# Editing a minibinder against a bacterial oxidase-family protein

The starting design is a 77-residue helical minibinder, modelled against a bacterial pyridoxamine 5'-phosphate oxidase N-terminal domain-containing protein.

Starting design: GFEFDEDEEDMPTEEFLEYLKKEYGPEAKKAFVKQLEKIYENARKNGLSPEEVIAAALAALIALLLFGAEALAAMSS

Target: MITQEMKEIINSQLAMVATVDAKGQPNIGPKRSMRLWDDKTFIYNENTDGQTRINIEDNGKIEIAFVDRERLLGYRFVGTAEIQTEGTYYEAAKKWAEGRMGVPKAVGIIHVERIFNLQSGANAGKEIT

Folding the sequences together gives this model.
Amino acid sequence: MITQEMKEIINSQLAMVATVDAKGQPNIGPKRSMRLWDDKTFIYNENTDGQTRINIEDNGKIEIAFVDRERLLGYRFVGTAEIQTEGTYYEAAKKWAEGRMGVPKAVGIIHVERIFNLQSGANAGKEIT
Amino acid sequence: GFEFDEDEEDMPTEEFLEYLKKEYGPEAKKAFVKQLEKIYENARKNGLSPEEVIAAALAALIALLLFGAEALAAMSS
């Protein structure tokens, strides 16, 4: 599902994350710790108990985007998310945080369902799955 | 000066708008705010689902990041 070309962008660009609350209000902003767990799963370290976590716990709806302005390339990932405070994902998030940031309050797990190409040209906006 | 705190990367939309102004300029913030207002208006008029709201908000941001404030402003015409 997630290709090597996508991984290059994922590993070099800041993830932009969009969620929505129960009233339909979007929340959008970056998550520096967003990274691949496997070829269909992202994880991020939830450090703040902010609106993103609230929205995920309410409805699980999420989209993330990685954009390289210099290359005019990007990918948008659509999926469902969950929050965990223990278990294998959480232990991995704690280990990853060592030397990088504080101990996470939780781990966010994003199960990718659809992928869209954001680059200009013939493939702009086309779904990749 | 102002520093971006990693613990604040999960910021409310208003903080992120200030981040956009700082990193991409005041026209970027202004254009993005206009698009968010349009998304709200459209959702009320046409009954957009939560999925449609999320997709629209993120698409507006992507257009800004790839193509700049002028391209985003053209989307709202």
């Amino acid at each position: 599902m997630i290709t090597q070309e996508m991984k290059e962008i994922i590993n070099s660009q800041l993830a932009m994350v969009a969620t929505v609350d129960a009233k339909g209000q979007p929340n959008i902003g970056p998550k520096r710790s967003m990274r691949l767990w496997d070829d269909k799963t992202f994880i991020y370290n939830e450090n703040t108990d902010g609106q993103t976590r609230i929205n995920i716990e309410d409805n699980g709806k999420i989209e993330i985007a990685f954009v390289d302005r210099e290359r005019l390339l990007g990918y948008r990932f659509v999926g469902t998310a969950e929050i965990q405070t223990e278990g294998t994902y959480y232990e991995a998030a704690k280990k990853w945080a060592e030397g990088r940031m504080g101990v996470p309050k939780a781990v966010g797990i994003i199960h990718v369902e659809r992928i869209f190409n954001l680059q200009s040209g013939a493939n702009a906006g086309k779904e990749i799955t | 000066g102002f520093e971006f705190d990693e613990d604040e990367e999960d910021m409310p939309t208003e903080e992120f708008l200030e981040y956009l102004k700082k990193e991409y300029g005041p026209e970027a913030k202004k254009a993005f705010v206009k698009q968010l207002e349009k998304i709200y208006e459209n959702a009320r008029k046409n009954g957009l689902s939560p999925e449609e709201v999320i997709a629209a908000a993120l698409a507006a941001l992507i257009a800004l990041l790839l193509f700049g404030a002028e391209a985003l402003a053209a989307m709202s015409s």

The binder lays its third helix across the target's strands, with Ile54, Leu58, Leu61 and Ile62 facing a surface that includes target Met16, Ala18, Ile28 and Ala65. Binder Phe16, on the first helix, rests against target Pro30, and the binder's N-terminal loop passes target Lys31. All structures and binding effects here are computed estimates that only experiments could confirm.

## p.Leu58Tyr

Q: Is predicted binding better or worse with p.Leu58Tyr than in the starting design?

A: Far worse. Binder Leu58, in the third helix, nestles among target Met16, Ala18, Glu63, Ile64, Ala65 and Arg76. With tyrosine, no reliable binding arrangement emerges, so there are no new contacts to compare. The bulky ring and its hydroxyl probably cannot fit this space.

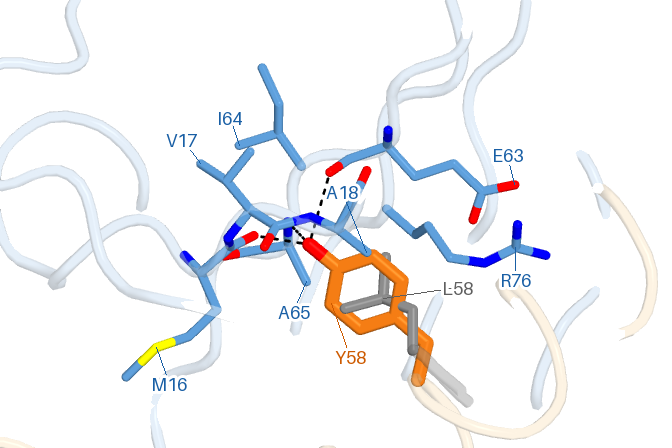
The p.Leu58Tyr site, with the old side chain gray, the new one orange and target residues, including Met16, Ala18 and Arg76, blue. Each close-up shows one of several predicted models, with close polar atoms joined by dashes; the discussion ignores those that don't recur across predictions.

## p.Leu58Ile

Q: Does p.Leu58Ile leave predicted binding intact?

A: Yes, and it improves it. Binder Ile58 keeps leucine's contacts with target Ala18, Glu63, Ile64, Ala65 and Arg76, but trades Met16 for Ile28. Isoleucine has the same size and branches closer to the backbone, which suggests that the gain comes from shape. This design becomes the running best.

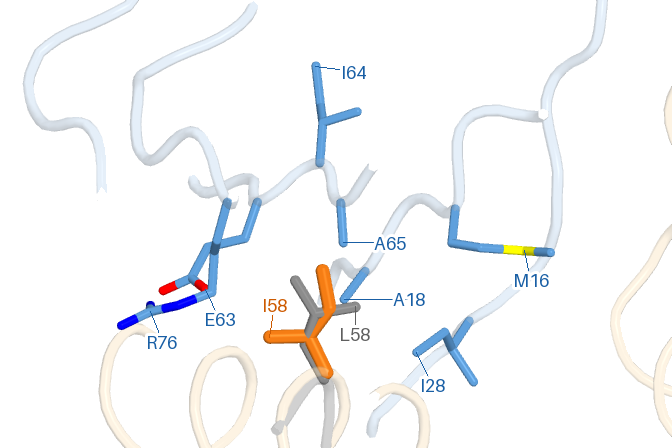
The p.Leu58Ile site among target Met16, Ala18, Ile28 and Ala65.

## p.Glu3Asn

Q: Could you say whether p.Glu3Asn is a favourable change for binding the target?

A: It is predicted to be neutral. In this design, neither glutamate nor asparagine at this position in the binder's N-terminal loop holds a lasting contact with the target, so removing the charge appears to change little. The edit is not kept.

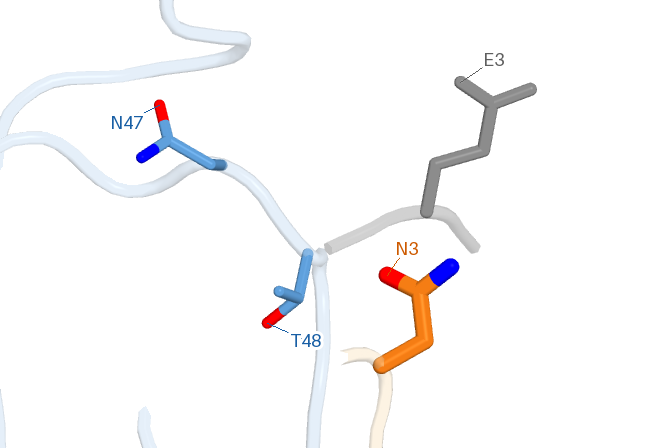
The p.Glu3Asn site with target Asn47 and Thr48, the old binder overlaid on the new pose.

## p.Tyr24Arg

Q: Does p.Tyr24Arg improve binding, or is it a liability?

A: Neither; its computed effect is neutral. Binder Tyr24, on the first helix, leans against target Arg69. Arginine keeps that contact but brings positive charges together. The binder shifts and loses contacts elsewhere, including those of its Asp10 and Met11 with target Lys31 and Pro30. The contacts do not explain why this costs so little. The running best stands.

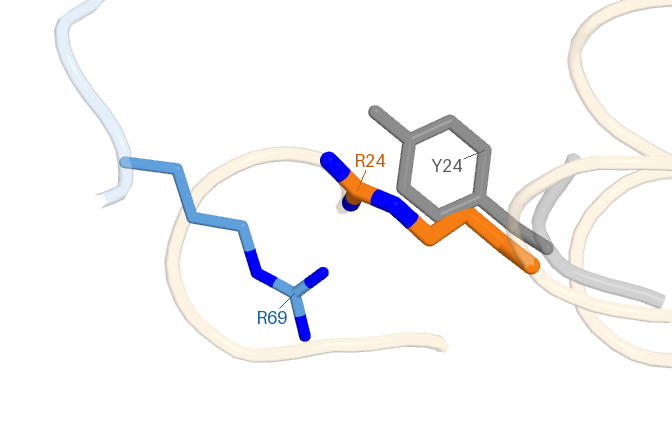
The p.Tyr24Arg site beside target Arg69.

## p.Thr13Ser/p.Ile39Gln/p.Glu51Gly

Q: Does p.Thr13Ser/p.Ile39Gln/p.Glu51Gly leave binding better or worse than in the running best?

A: Far worse, by prediction. On the first helix, binder Thr13 hydrogen-bonds to target Asn27 and the Ile28 backbone, whereas serine holds neither. On the second, Gln39 loses isoleucine's faint touch on target Pro26. On the third, Gly51 gives up the salt bridge to target Lys61, and glycine may also loosen the helix. The binder shifts as well. No single edit can be blamed, and none is kept.

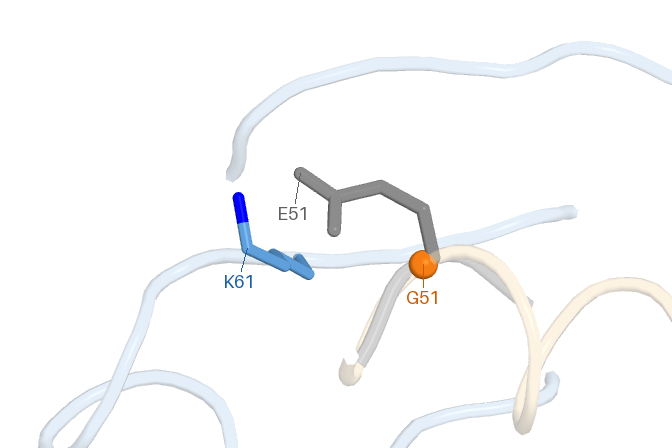
The p.Glu51Gly site beside target Lys61.

## p.Leu65Asn

Q: Does p.Leu65Asn leave binding intact?

A: No, it severely impairs predicted binding. Binder Leu65, late in the third helix, lies against target Met16 and Val67. Asparagine retains the Val67 contact and the backbone hydrogen bond to target Arg69, but loses Met16. Binder Ile58 and Ile62 also lose some packing, while binder Glu23 gains a salt bridge to target Arg69. A polar amide probably suits this hydrophobic patch poorly. Leucine stays.

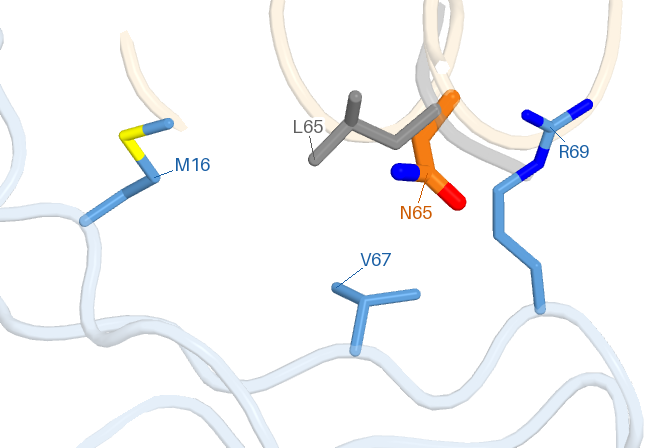
The p.Leu65Asn site with target Met16, Val67 and Arg69.

## p.Phe16Val/p.Ile58Arg

Q: Is p.Phe16Val/p.Ile58Arg a favourable change for binding the target?

A: No, it is predicted to be highly unfavourable. The binder can no longer be placed on the target with confidence. Valine removes the ring that covers target Met16, Gly29 and Pro30, while arginine puts a long, charged side chain where isoleucine fits beside target Ala18 and Ile28. Either could contribute, and both are discarded.

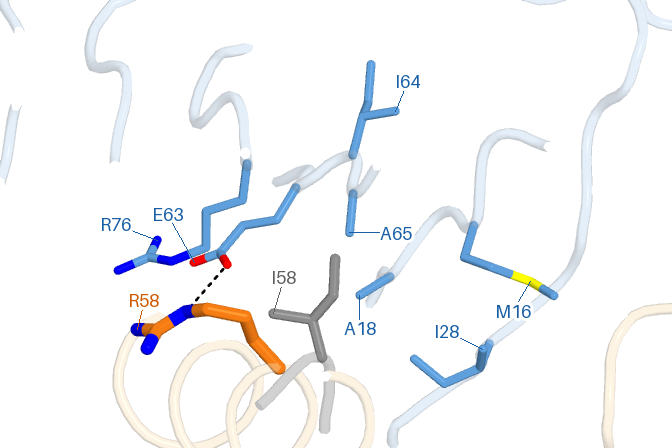
The p.Ile58Arg site among target Ala18, Ile28, Glu63 and Arg76.

## p.Phe4Tyr

Q: Does p.Phe4Tyr improve binding, or is it a liability?

A: Neither; modelled binding is about equal. In the running best, binder Phe4 has no stable partner on the target. Tyrosine reaches target Pro30 as the binder shifts, but this contact from a loop seems to bring no net benefit. Phenylalanine stays.

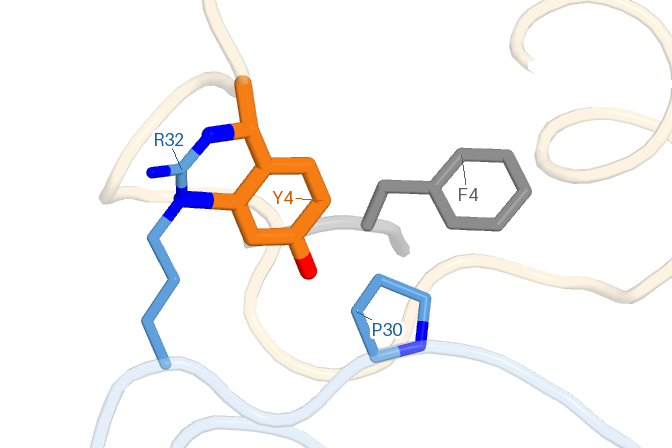
The p.Phe4Tyr site with target Pro30 and Arg32, the old binder overlaid on the new pose.

## p.Pro12Asp

Q: Does p.Pro12Asp leave binding better or worse than in the running best?

A: Better, by prediction. Binder Pro12, just before the first helix, makes no lasting target contact. Aspartate hydrogen-bonds to target Asn27 and Thr52 and to the backbone of Gln51 and Thr52. The binder resettles, and the backbones of its Met11 and Thr13 gain hydrogen bonds to target Pro30 and Asn27, respectively. A short carboxylate appears well matched to this cluster of hydrogen-bond donors. Asp12 joins Ile58 in the running best.

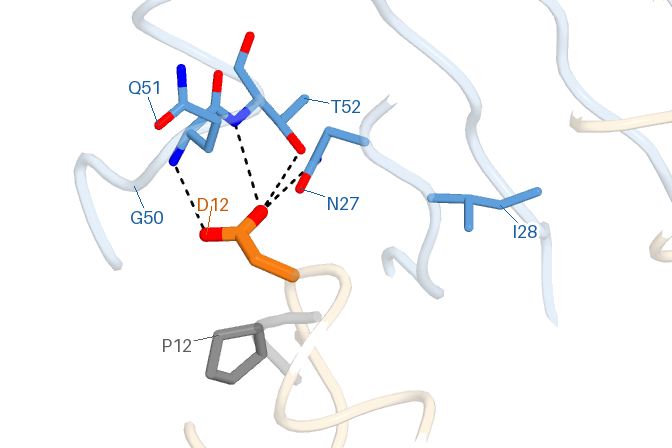
The p.Pro12Asp site with target Asn27, Gln51 and Thr52.

## p.Phe16Val

Q: Does p.Phe16Val on its own leave binding intact?

A: No, it impairs computed binding. Binder Phe16 now spans target Met16, Ile28, Gly29 and Pro30, whereas valine reaches only Ile28 and Pro30. Binder Asp12 also loses its hold on target Asn27. The broad ring probably both covers this patch and helps position the neighbouring binder loop. Phenylalanine stays.

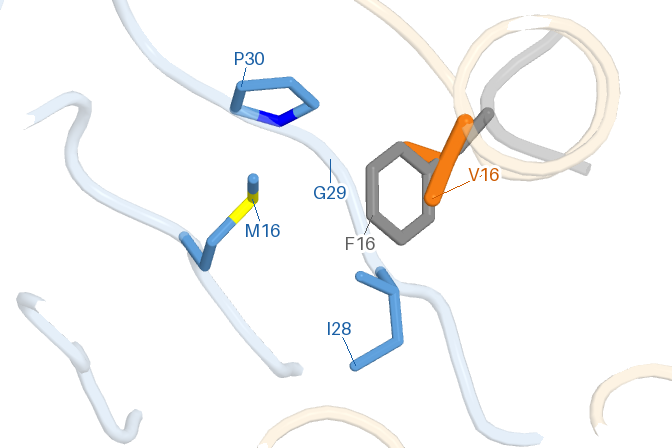
The p.Phe16Val site against target Met16, Ile28, Gly29 and Pro30.

## p.Glu51His/p.Ile54Leu/p.Leu61Ile

Q: Could you say whether p.Glu51His/p.Ile54Leu/p.Leu61Ile is favourable for binding?

A: It is unfavourable in the prediction. All three edits lie in the third helix. Binder Leu54 keeps the same target neighbours, including Ala18 and Val20, and binder Ile61 still meets target Met16 and Ile28. Histidine loses the salt bridge to target Lys61, and binder Leu65 loses its backbone hydrogen bond to target Arg69. These losses may matter, but so may the altered branching. The running best stands.

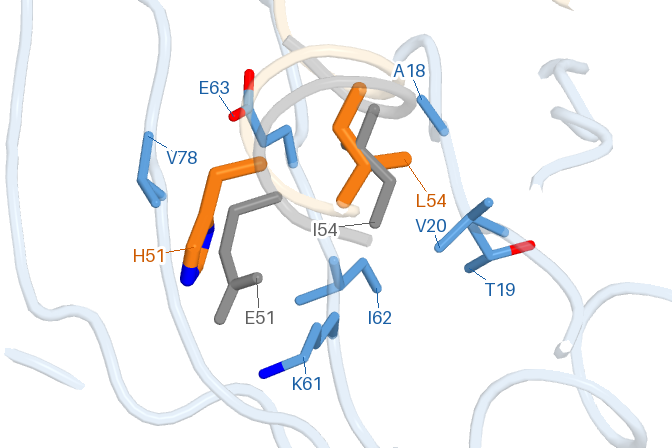
The p.Ile54Leu and p.Glu51His sites with target Ala18, Val20, Lys61 and Glu63.

## p.Glu9Lys

Q: Does p.Glu9Lys improve binding, or is it a liability?

A: Neither; it is predicted to be neutral. Binder Glu9, in the N-terminal loop, rests against target Arg32, while lysine only grazes target Pro30 and Arg32. Tolerance of a charge reversal suggests that this contact contributes little. The edit is not kept.

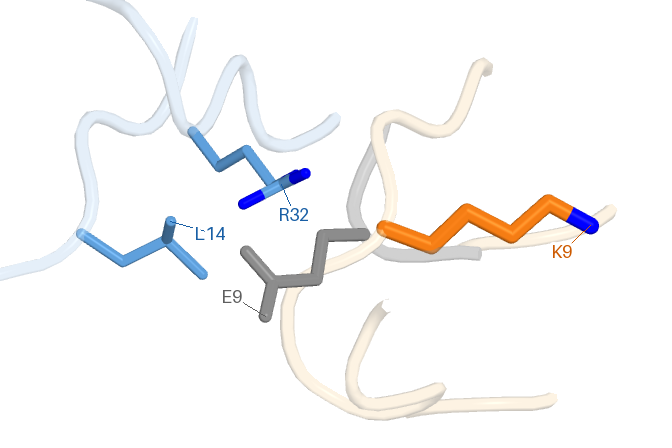
The p.Glu9Lys site with target Leu14 and Arg32.

## p.Asp12Asn

Q: Is binding better or worse with p.Asp12Asn than in the running best?

A: Worse, as modelled. Despite its similar size, asparagine keeps none of aspartate's hydrogen bonds to target Asn27, Gln51 and Thr52. The backbone bonds from binder Met11 and Thr13 go too, although binder Asp10 gains a salt bridge to target Lys31. Since neither proline nor asparagine engages this site, the charged carboxylate seems to be what counts. Aspartate stays.

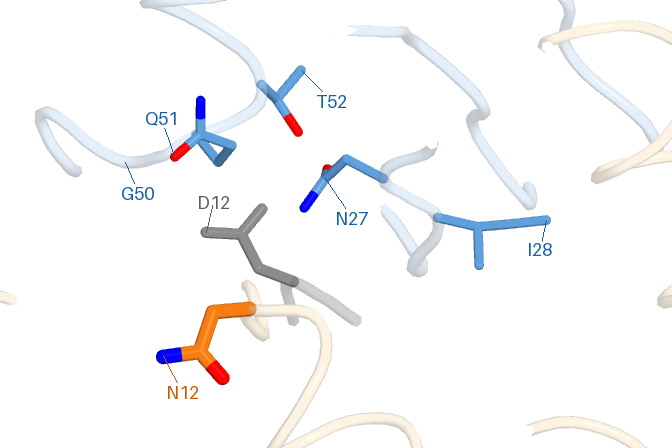
The p.Asp12Asn site with target Asn27, Gln51 and Thr52.

## p.Pro50Ala

Q: Does p.Pro50Ala leave binding intact?

A: Yes, predicted binding is essentially untouched. At the start of the binder's third helix, proline and alanine both contact target Lys61, so the proline ring appears dispensable. The running best is unchanged.

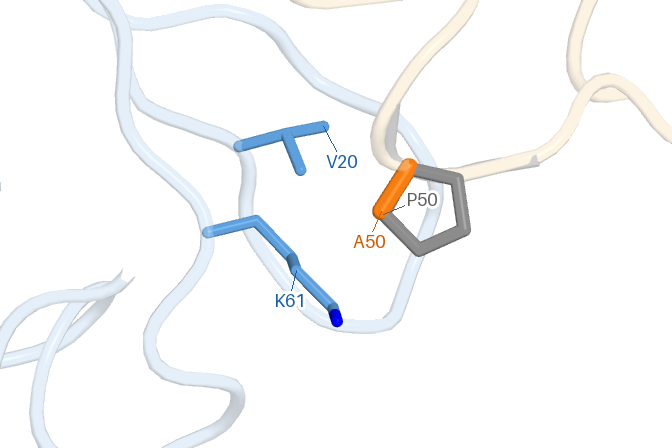
The p.Pro50Ala site with target Val20 and Lys61.

## p.Glu6Lys/p.Tyr24Met/p.Ala69Pro

Q: Is p.Glu6Lys/p.Tyr24Met/p.Ala69Pro a favourable change for binding the target?

A: Yes, it is computed to be favourable. In the binder's loop, Lys6 loses glutamate's contact with target Met101. Binder Met24 only brushes target Arg69, where tyrosine sits closely, and binder position 69, in the fourth helix, has no settled target contact before or after. The contacts do not explain the gain, and no edit can be singled out. All three enter the running best.

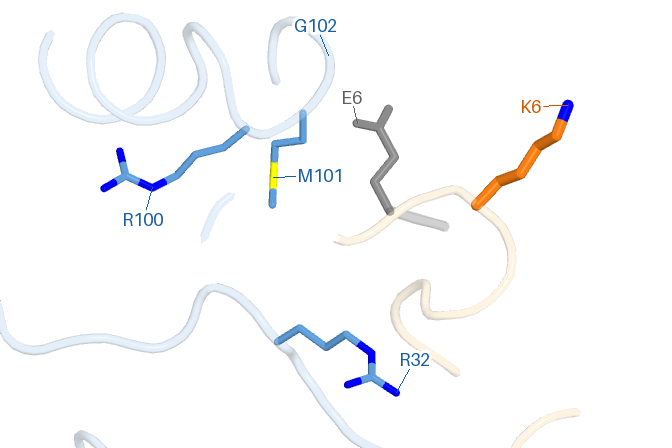
The p.Glu6Lys site with target Arg32, Arg100 and Met101.

## p.Glu3Asn/p.Leu66Met

Q: Does p.Glu3Asn/p.Leu66Met improve binding, or is it a liability?

A: It improves predicted binding. Where binder Glu3 has no regular partner, Asn3 settles against target Gln13, Asp68 and Glu70, hydrogen-bonding to Asp68 and the Arg69 backbone. A neutral amide plausibly approaches these acidic residues more easily. In the third helix, the longer, flexible Met66 keeps leucine's contacts with target Val67 and Leu72 and adds Leu73. Binder Lys6 and Met24 also close on target Gln13 and Arg69, respectively.

Because p.Glu3Asn alone is neutral in an earlier design, the gain could come from Met66, from Asn3 in its new setting, or from both. Both are carried forward.

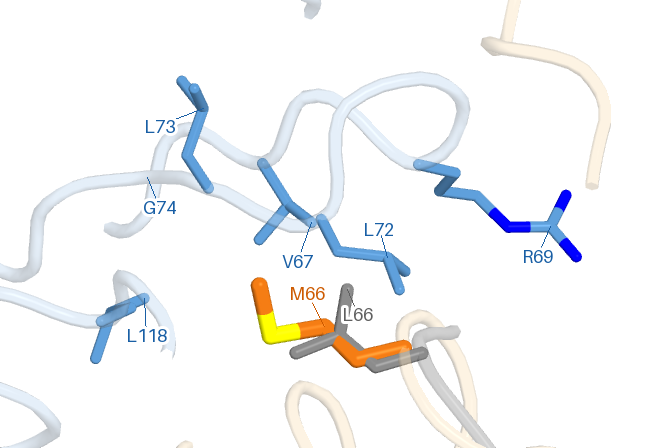
The p.Leu66Met site with target Val67, Leu72 and Leu73.

## What this target wants from a binder

The overall best design carries p.Glu3Asn/p.Glu6Lys/p.Pro12Asp/p.Tyr24Met/p.Leu58Ile/p.Leu66Met/p.Ala69Pro and is predicted to bind far better than the starting design.

Final design: GFNFDKDEEDMDTEEFLEYLKKEMGPEAKKAFVKQLEKIYENARKNGLSPEEVIAAAIAALIALLMFGPEALAAMSS

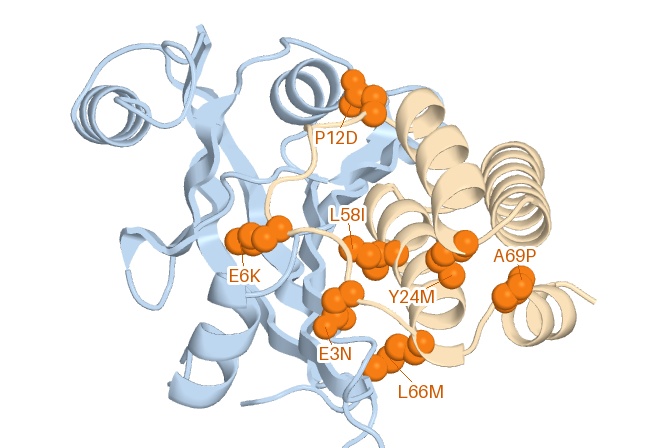
The whole final complex, with the target pale blue, the binder pale orange and side chains that differ from the start as orange spheres.

The predictions favour an aliphatic helix face across the target's strands, formed by binder Ile54, Ile58, Leu61, Ile62, Leu65 and Met66. Position 58 does best with isoleucine among the residues tried, and position 65 strongly prefers leucine to polar asparagine. Alongside them, the large ring of binder Phe16 covers target Met16 and Pro30.

They also favour specific polar contacts around that core, most clearly aspartate at binder position 12, facing target Asn27, Gln51 and Thr52. Binder Thr13, Asn3 and the salt bridge from Glu51 to target Lys61 look worth keeping, as does Met66, though their support comes only from combined edits. Binder positions 4, 9 and 50 tolerate the substitutions tried.

The changes to avoid, on these predictions, are an aromatic ring or probably a charge at binder position 58, a polar amide at 65, a small side chain at 16 and loss of the carboxylate at 12.